Researcher: The target is a bacterial PIN domain-containing protein.

Target sequence: MKQLRIYIDTSVIGGCLDDEFSLESNQLMEAIKQEKFILLMSDIIVSELINAPQAVKDILLSIPQRVIEVVKITPEVLQLRDAYINEGVVTSKSINDATHVAAATIARADAIISWNFKHIVRLDKMKGYNQINLLNGYGILTIISPLEVTIDEANDN

Starting minibinder sequence: MTEEEKIEKAFQALRKLHIVLQLKNADVMRAPMADNSGKDLSYETTEGDFKLVIFKDAKKNQLITSGFYKGKKVLETIFDKNFNILSASEFRQ

Here is the predicted structure of the unmutated complex.
Amino acid sequence: MKQLRIYIDTSVIGGCLDDEFSLESNQLMEAIKQEKFILLMSDIIVSELINAPQAVKDILLSIPQRVIEVVKITPEVLQLRDAYINEGVVTSKSINDATHVAAATIARADAIISWNFKHIVRLDKMKGYNQINLLNGYGILTIISPLEVTIDEANDN
Amino acid sequence: MTEEEKIEKAFQALRKLHIVLQLKNADVMRAPMADNSGKDLSYETTEGDFKLVIFKDAKKNQLITSGFYKGKKVLETIFDKNFNILSASEFRQ
């Protein structure tokens, strides 16, 4: 069976150094390093990590390149992002969050995974994003936190 | 593999280098958009056949990162002053 293609935002990477999220974030990042998933990321990662501590950047830089798929920020992605904002799912203050969701949708990620409970992993937002996705001819995007990710271990069956 | 699939696979490698070199040079990217004279600033770095150019357009208040492979421009990302992406482009010739 082919690896699931998961899109993460920077909250998952930063969560590795945050006591509240560190267990789940580190388990997920370790599974990615072990090539259990294909990691989708976009150029937005540069925008969000430019001011981050070096330790956060080093986590991303440690991931084997062969499991990384880069998602382009095409005009199509920007148009879907703008549709989310124009329909009021999020405001323009959340333009990067909307861009993450749009990029993941158009790349046909198996899921977007985030700790952003305010603007991404929130029931009303998830309904809004997917309403707009369907209206624009895209599929439903699975939107979850790292808590919902199942990681199979060889010893756990 | 079709010619389009070969090109996409090559661009996946180039996009990864572009991202990695930008993150490795985050200090340069964060530096002020212009010197005291208000002139454009430019910095470049190379990894093998790939060259990253970090250019700061003082008049537009924009940061432009360009990737060159074997001397040909292949990638460009334009950021506003707050590091939001304004555009991201590929040049497939």
């Amino acid at each position: 069976m082919k690896q699931l293609r998961i899109y993460i935002d920077t909250s998952v990477i930063g969560g590795c150094l945050d006591d509240e999220f560190s267990l789940e974030s580190n388990q997920l990042m370790e599974a990615i390093k072990q090539e259990k998933f294909i990691l989708l990321m976009s150029d937005i990662i540069v925008s969000e990590l430019i001011n981050a501590p070096q330790a956060v950047k080093d986590i991303l830089l440690s991931i084997p390149q062969r499991v990384i798929e880069v998602v382009k920020i095409t005009p199509e992605v920007l148009q879907l992002r703008d549709a989310y904002i124009n329909e009021g799912v999020v405001t323009s203050k959340s333009i990067n969050d909307a861009t993450h969701v749009a990029a993941a949708t158009i790349a046909r990620a198996d899921a977007i995974i985030s700790w952003n409970f305010k603007h991404i992993v929130r029931l009303d937002k998830m309904k809004g994003y997917n309403q707009i996705n369907l209206l624009n001819g895209y599929g439903i995007l699975t939107i979850i936190s790292p808590l919902e990710v199942t990681i199979d271990e060889a010893n756990d069956n | 593999m079709t010619e389009e699939e070969k090109i996409e696979k090559a661009f996946q490698a180039l996009r990864k280098l572009h991202i990695v070199l930008q993150l490795k040079n985050a200090d340069v990217m964060r530096a002020p958009m212009a010197d005291n004279s208000g002139k454009d600033l430019s910095y470049e770095t190379t990894e093998g056949d790939f060259k990253l150019v970090i250019f700061k357009d003082a008049k537009k208040n924009q940061l432009i990162t360009s990737g060159f492979y074997k001397g040909k421009k292949v990638l460009e990302t334009i950021f506003d002053k707050n590091f939001n992406i304004l555009s991201a482009s590929e040049f497939r010739q």

Modeller: All structures and binding changes here are computed by a model, not measured.

Researcher: Does changing the binder's arginine 15 to tyrosine and alanine 26 to methionine make the association less stable?

Modeller: No, predicted stability is about the same. Tyr15 keeps the arginine's contact with target Val70 and adds Lys72. Met26 reaches beyond target Ile50 and Lys57 to Val46 and Leu49. The extra packing brings no clear gain, so the starting design remains the parent sequence.

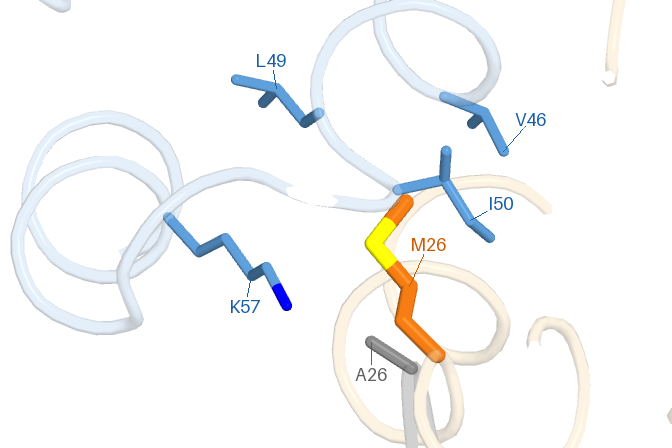
Alanine 26 to methionine beside target Val46, Leu49, Ile50 and Lys57, with the old side chain gray, the new one orange and target residues blue. The close-ups each come from a single predicted structure, whose polar contacts are dashed; the discussion ignores those that don't recur across predictions.

Researcher: Do valine 20 to methionine and arginine 30 to serine leave affinity intact?

Modeller: Yes, predicted affinity is intact. Met20 rests on target Leu61, as valine does. Ser30 only grazes target Ile50 and Asn51, losing a hydrogen bond to the Ile50 backbone, but it also removes a positive charge near target Lys57. Those effects may cancel. Neither substitution is kept.

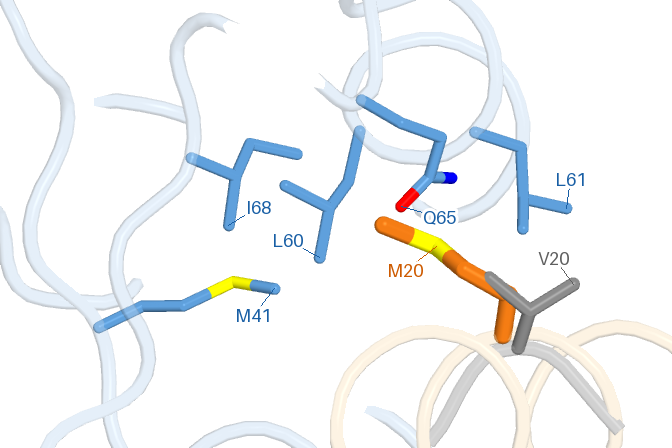
Valine 20 to methionine near target Leu60 and Leu61.

Researcher: Do lysine 16 to tyrosine and alanine 88 to isoleucine make it bind better?

Modeller: Yes, predicted binding goes up. Tyr16 gives up the lysine's hydrogen bonds to the backbone of target Gln65 and Ile68 but still lies against both. On a binder strand, Ile88 packs against target Asp43 and Ile73, which alanine hardly reaches. Better-filled space may explain the gain, though the credit can't be divided. This becomes the parent sequence.

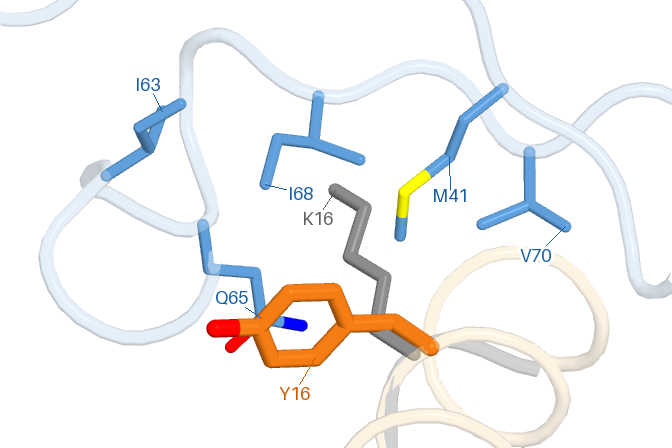
Lysine 16 to tyrosine beside target Gln65 and Ile68.

Researcher: What's the effect of glutamine 12 to alanine with glutamate 90 to lysine?

Modeller: Strongly negative: the model finds no reliable bound arrangement. In the parent sequence, Gln12 hydrogen-bonds to the backbone of target Val70, and Glu90 forms a salt bridge with target Lys72. Alanine's side chain cannot make that bond, and lysine would face a like charge, so either could be responsible.

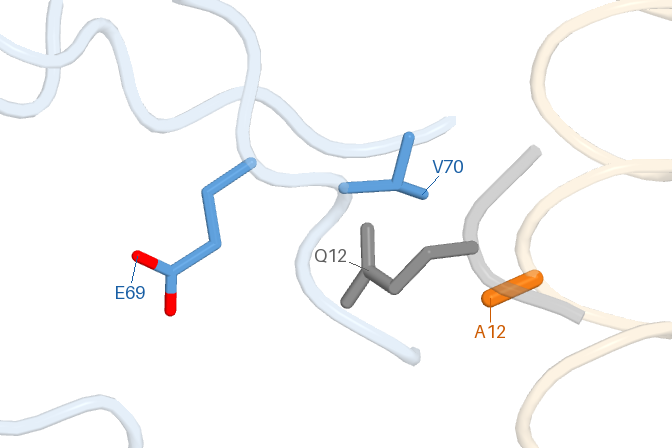
Glutamine 12 to alanine near target Glu69 and Val70.

Researcher: What would you anticipate from alanine 13 to tyrosine and phenylalanine 79 to tyrosine?

Modeller: A predicted improvement. On the binder's first helix, Tyr13 lies against target Gln65, which alanine only brushes. Tyr79, on a strand, preserves the ring contact with target Val46. The added surface at 13 is a plausible reason, though it isn't isolated. Both join the parent sequence.

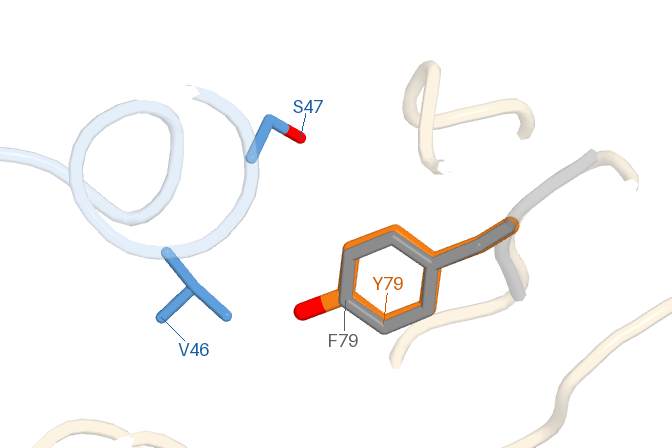
Phenylalanine 79 to tyrosine near target Val46 and Ser47.

Researcher: Say what arginine 15 to valine and leucine 23 to valine do to the interaction.

Modeller: They loosen it in the prediction. Val15 retains target Val70 but loses Lys72. Val23 trades the leucine's contacts with target Val46 and Leu49 for Lys57, Leu60 and Leu61, while binder Ile19 loses target Val70. The shorter side chains may seat the helix less well.

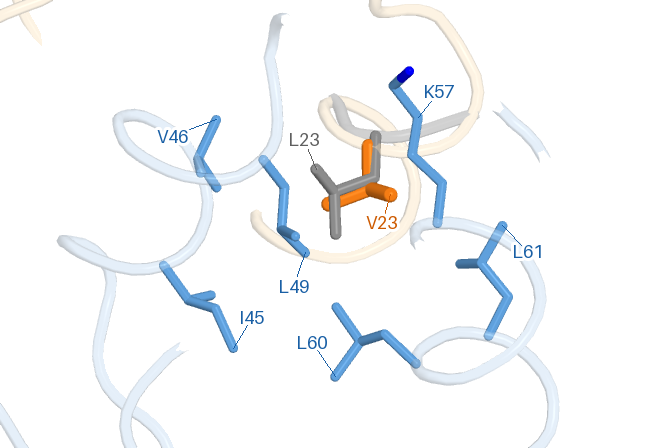
Leucine 23 to valine among target Val46, Leu49, Lys57, Leu60 and Leu61.

Researcher: Do glutamine 22 to tryptophan and leucine 23 to alanine make the association less stable?

Modeller: Yes, it is predicted to be much less stable. Trp22 keeps target Val46 and adds Ile50, but Ala23 leaves Val46 and Leu49 for Leu61. Binder Gln12 also loses its hydrogen bond, and binder Ile19 and Met29 lose hydrophobic contacts. Added bulk beside a new gap may displace the helix.

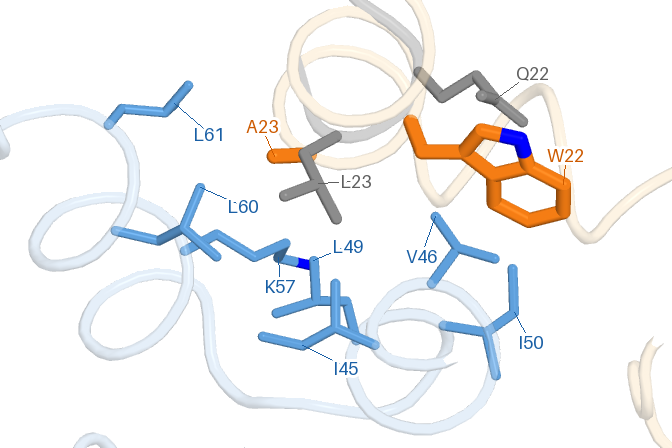
Leucine 23 to alanine and glutamine 22 to tryptophan near target Val46, Leu49, Ile50 and Leu61.

Researcher: Do arginine 15 to isoleucine and methionine 29 to phenylalanine leave affinity intact?

Modeller: No, predicted affinity drops sharply. Ile15 still meets target Val70 and Lys72, and Phe29 adds target Val46 to the methionine's Ile50 contact. Elsewhere, despite a new salt bridge from binder Glu8 to target Lys72, the binder loses Ile19 on target Val70, Ile85 on target Asp43 and the Phe83 backbone hydrogen bond to target Ser47. The wider fit seems disturbed.

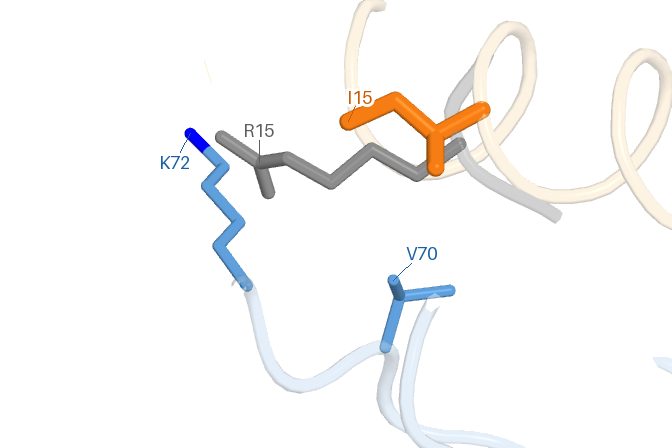
Arginine 15 to isoleucine beside target Val70 and Lys72.

Researcher: Do lysine 24 to arginine and alanine 26 to lysine improve binding?

Modeller: No, it is predicted to bind worse. Arg24 keeps the contact with target Leu61. Lys26 adds target Gln54 but puts a positive charge against target Lys57, which may be unfavorable. Binder Arg30 also moves its hydrogen bond from the target's Ile50 backbone to Asn51.

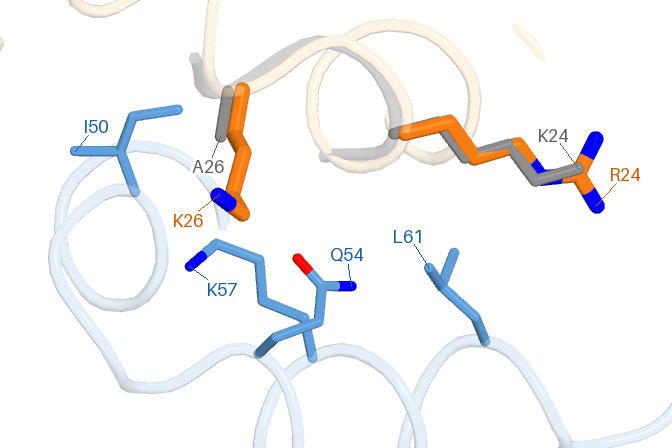
Alanine 26 to lysine and lysine 24 to arginine near target Gln54, Lys57 and Leu61.

Researcher: What's the effect of tyrosine 13 to histidine with alanine 26 to leucine?

Modeller: Negative, in the prediction. His13 replaces packing against target Gln65 with a hydrogen bond. Leu26 keeps target Lys57 and adds Leu49 and Ile50, while binder Tyr79 loses target Val46. These contacts don't clearly explain the decline, but no design with a larger residue at 26 has improved.

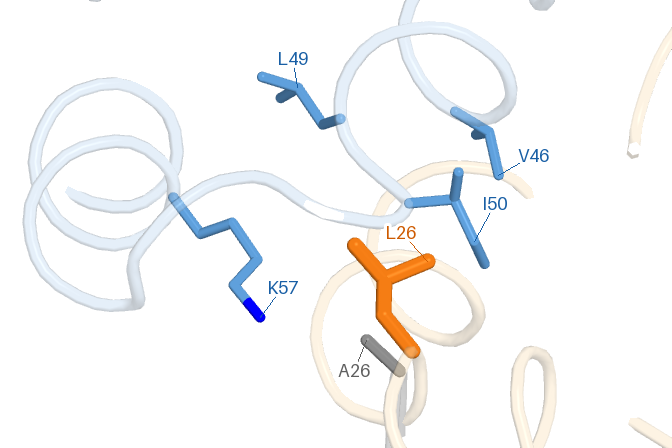
Alanine 26 to leucine beside target Leu49, Ile50 and Lys57.

Researcher: What would you expect from asparagine 84 to aspartate and isoleucine 85 to valine?

Modeller: Essentially no predicted change. In this binder loop, Asp84 only skims target Ser47, like the asparagine, and Val85 shifts from target Asp43 to Ile44. Binder Tyr79 loses target Val46 here too, so that contact alone seems dispensable. The parent sequence stays.

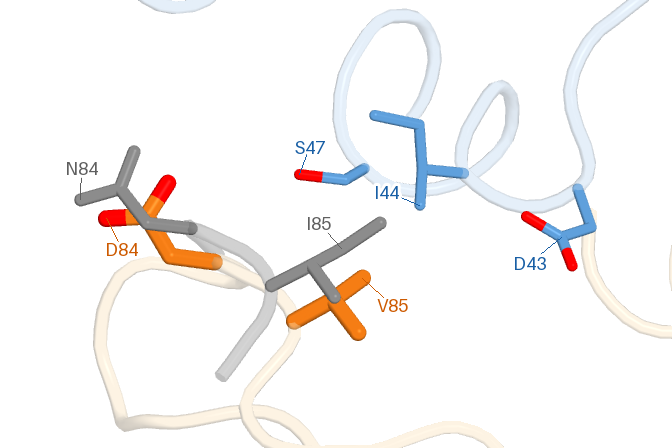
Isoleucine 85 to valine and asparagine 84 to aspartate near target Asp43, Ile44 and Ser47.

Researcher: Say what isoleucine 19 to alanine and glutamate 76 to glutamine do.

Modeller: They loosen the modelled interaction. Binder Ile19 sits among target Met41, Asp43, Val46 and Val70, whereas alanine just grazes Ile45 and Val46. Position 76 has no lasting target contact either way, so lost hydrophobic packing at 19 is the likelier cause.

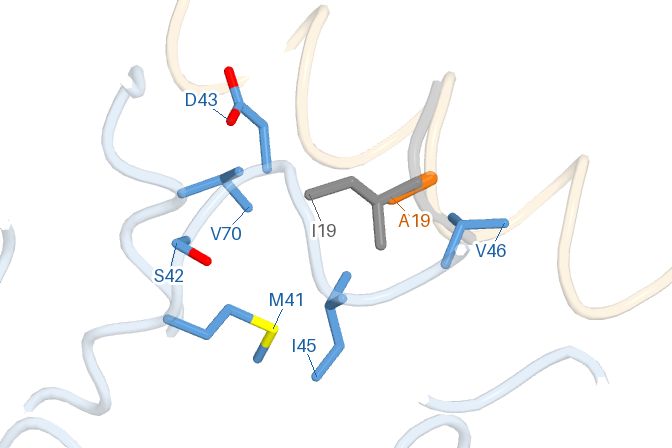
Isoleucine 19 to alanine among target Met41, Asp43, Val46 and Val70.

Researcher: Do arginine 15 to phenylalanine and phenylalanine 83 to valine destabilize the association?

Modeller: Yes, predicted stability falls. Phe15 still touches target Val70 and Lys72, and Val83 keeps both the backbone hydrogen bond to target Ser47 and the Ile50 contact. Binder Ile19 loses target Asp43, but the contacts leave the decline largely unexplained. Valine may cover Ile50 less fully than a ring.

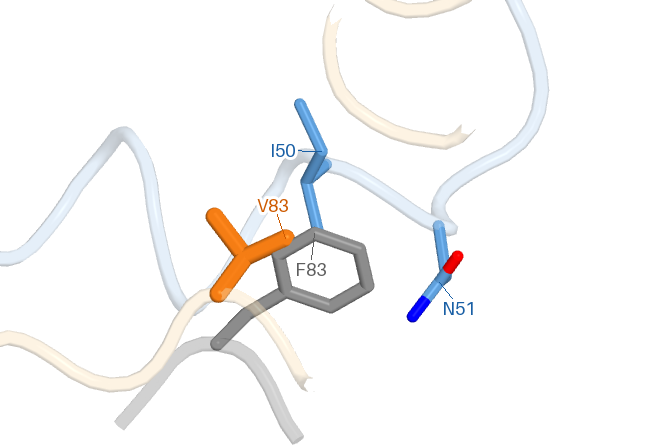
Phenylalanine 83 to valine near target Ile50 and Asn51.

Researcher: Is affinity intact with leucine 23 to tyrosine and arginine 30 to lysine?

Modeller: No, computed affinity drops steeply. Tyr23 touches more of the target and hydrogen-bonds to its backbone at Ile45 and Val46, but binder Ile19 loses Val46 and binder Phe83 loses its bond to Ser47. Lys30 loses the bond to target Ile50 while staying positive near Lys57. The earlier serine design tolerates losing that bond, so crowding by tyrosine is a reasonable suspect.

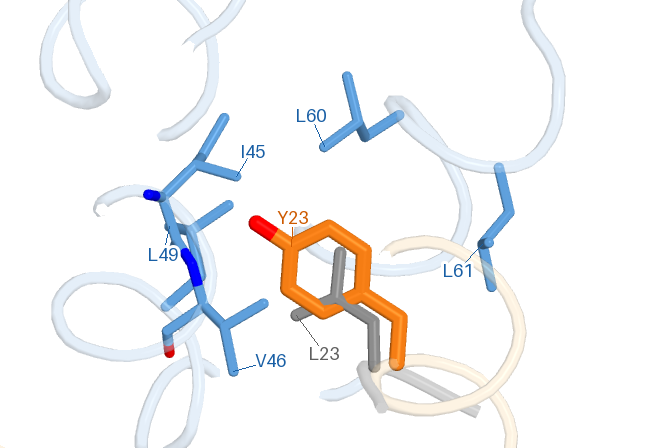
Leucine 23 to tyrosine among target Ile45, Val46, Leu49, Leu60 and Leu61.

Researcher: Do leucine 23 to glutamate and isoleucine 85 to leucine make it bind better?

Modeller: No, it is predicted to bind far worse, with no dependable placement on the target. Glutamate would put a charge where leucine meets hydrophobic target Val46 and Leu49, which is probably costly. Leucine at 85, where isoleucine touches target Asp43, is chemically milder but could contribute.

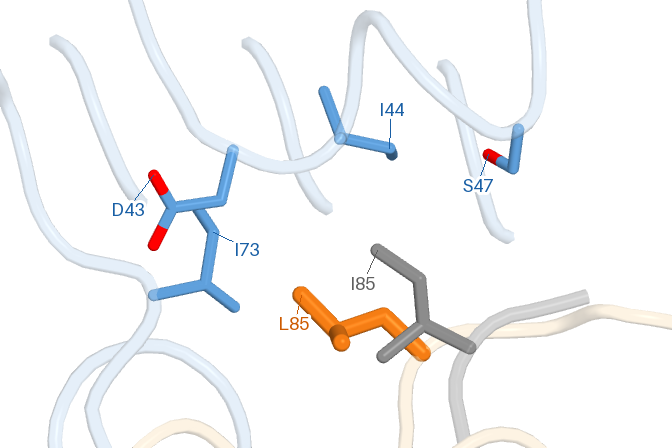
Isoleucine 85 to leucine near target Asp43 and Ile44.

Researcher: What's the effect of methionine 29 to phenylalanine with tyrosine 79 to isoleucine?

Modeller: Strongly negative, as modelled. The original residues touch target Ile50 and Val46 respectively, and neither replacement holds a stable contact. Binder Arg15 gains a salt bridge with target Asp43 as other contacts rearrange. Both designs containing Phe29 fall sharply, hinting that the rigid ring fits poorly, though it never appears alone.

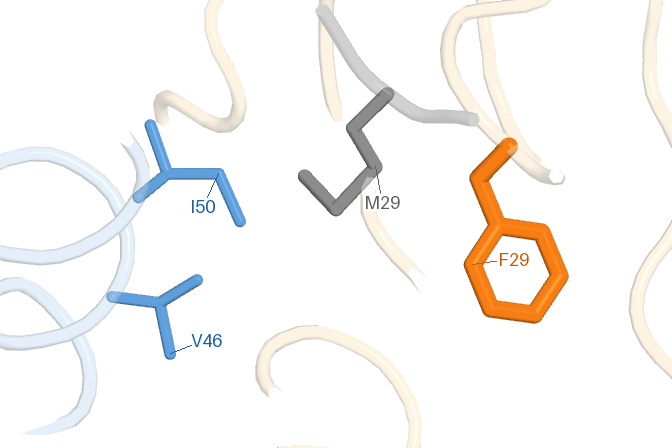
Methionine 29 to phenylalanine near target Val46 and Ile50.

Researcher: What would you anticipate from leucine 14 to alanine and proline 32 to phenylalanine?

Modeller: An improvement in predicted binding. Neither position holds a target contact before or after, so contacts don't explain it. Both lie in the binder's first helix, and removing a proline could steady that helix. Both substitutions are kept.

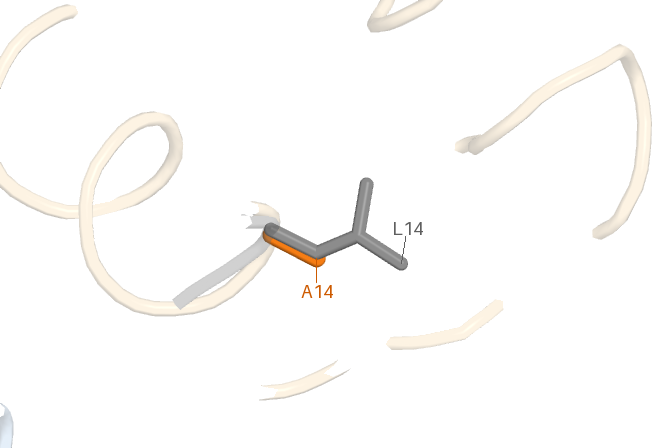
Leucine 14 to alanine, with no target residue close enough to be drawn.

Researcher: Which design is best overall?

Modeller: That last one, with a confidently modelled interface and far better predicted binding than the start. It carries Tyr13, Ala14, Tyr16, Phe32, Tyr79 and Ile88.

Final sequence: MTEEEKIEKAFQYARYLHIVLQLKNADVMRAFMADNSGKDLSYETTEGDFKLVIFKDAKKNQLITSGFYKGKKVLETIYDKNFNILSISEFRQ

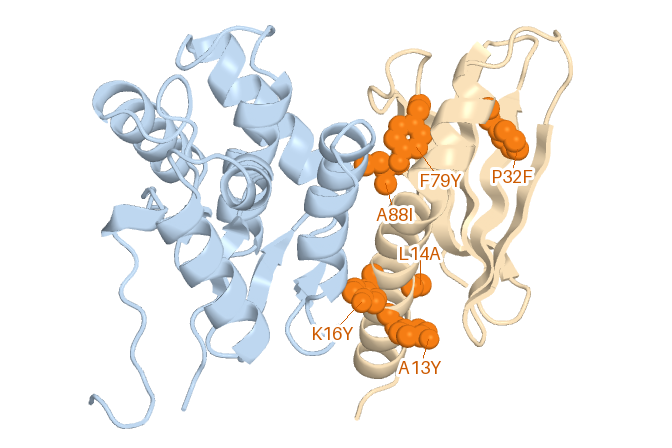
The final complex, with the target pale blue, the binder pale orange and side chains that differ from the start as orange spheres.

Researcher: What does this target want from a binder?

Modeller: The predictions favor a helix with well-fitted hydrophobic side chains: binder Ile19 against target Met41, Val46 and Val70, binder Leu23 against Val46 and Leu49, and binder Met29, joined by loop residue Phe83, against Ile50. Around these, they favor tyrosines at binder 13 and 16 by target Gln65, an aromatic ring at 79 and isoleucine at 88 by target Ile73. They also support keeping binder Gln12 for the target's Val70 backbone and binder Glu90 for its Lys72.

Since substitutions come in pairs, individual roles remain inferences. The predictions argue against shrinking binder position 19, putting smaller, bulkier or charged residues at 23, and placing lysine at 26 or phenylalanine at 29. Replacing binder Arg15 or enlarging Ala26 brings no predicted gain, and new contacts seem to count for little when they unsettle the surrounding fit.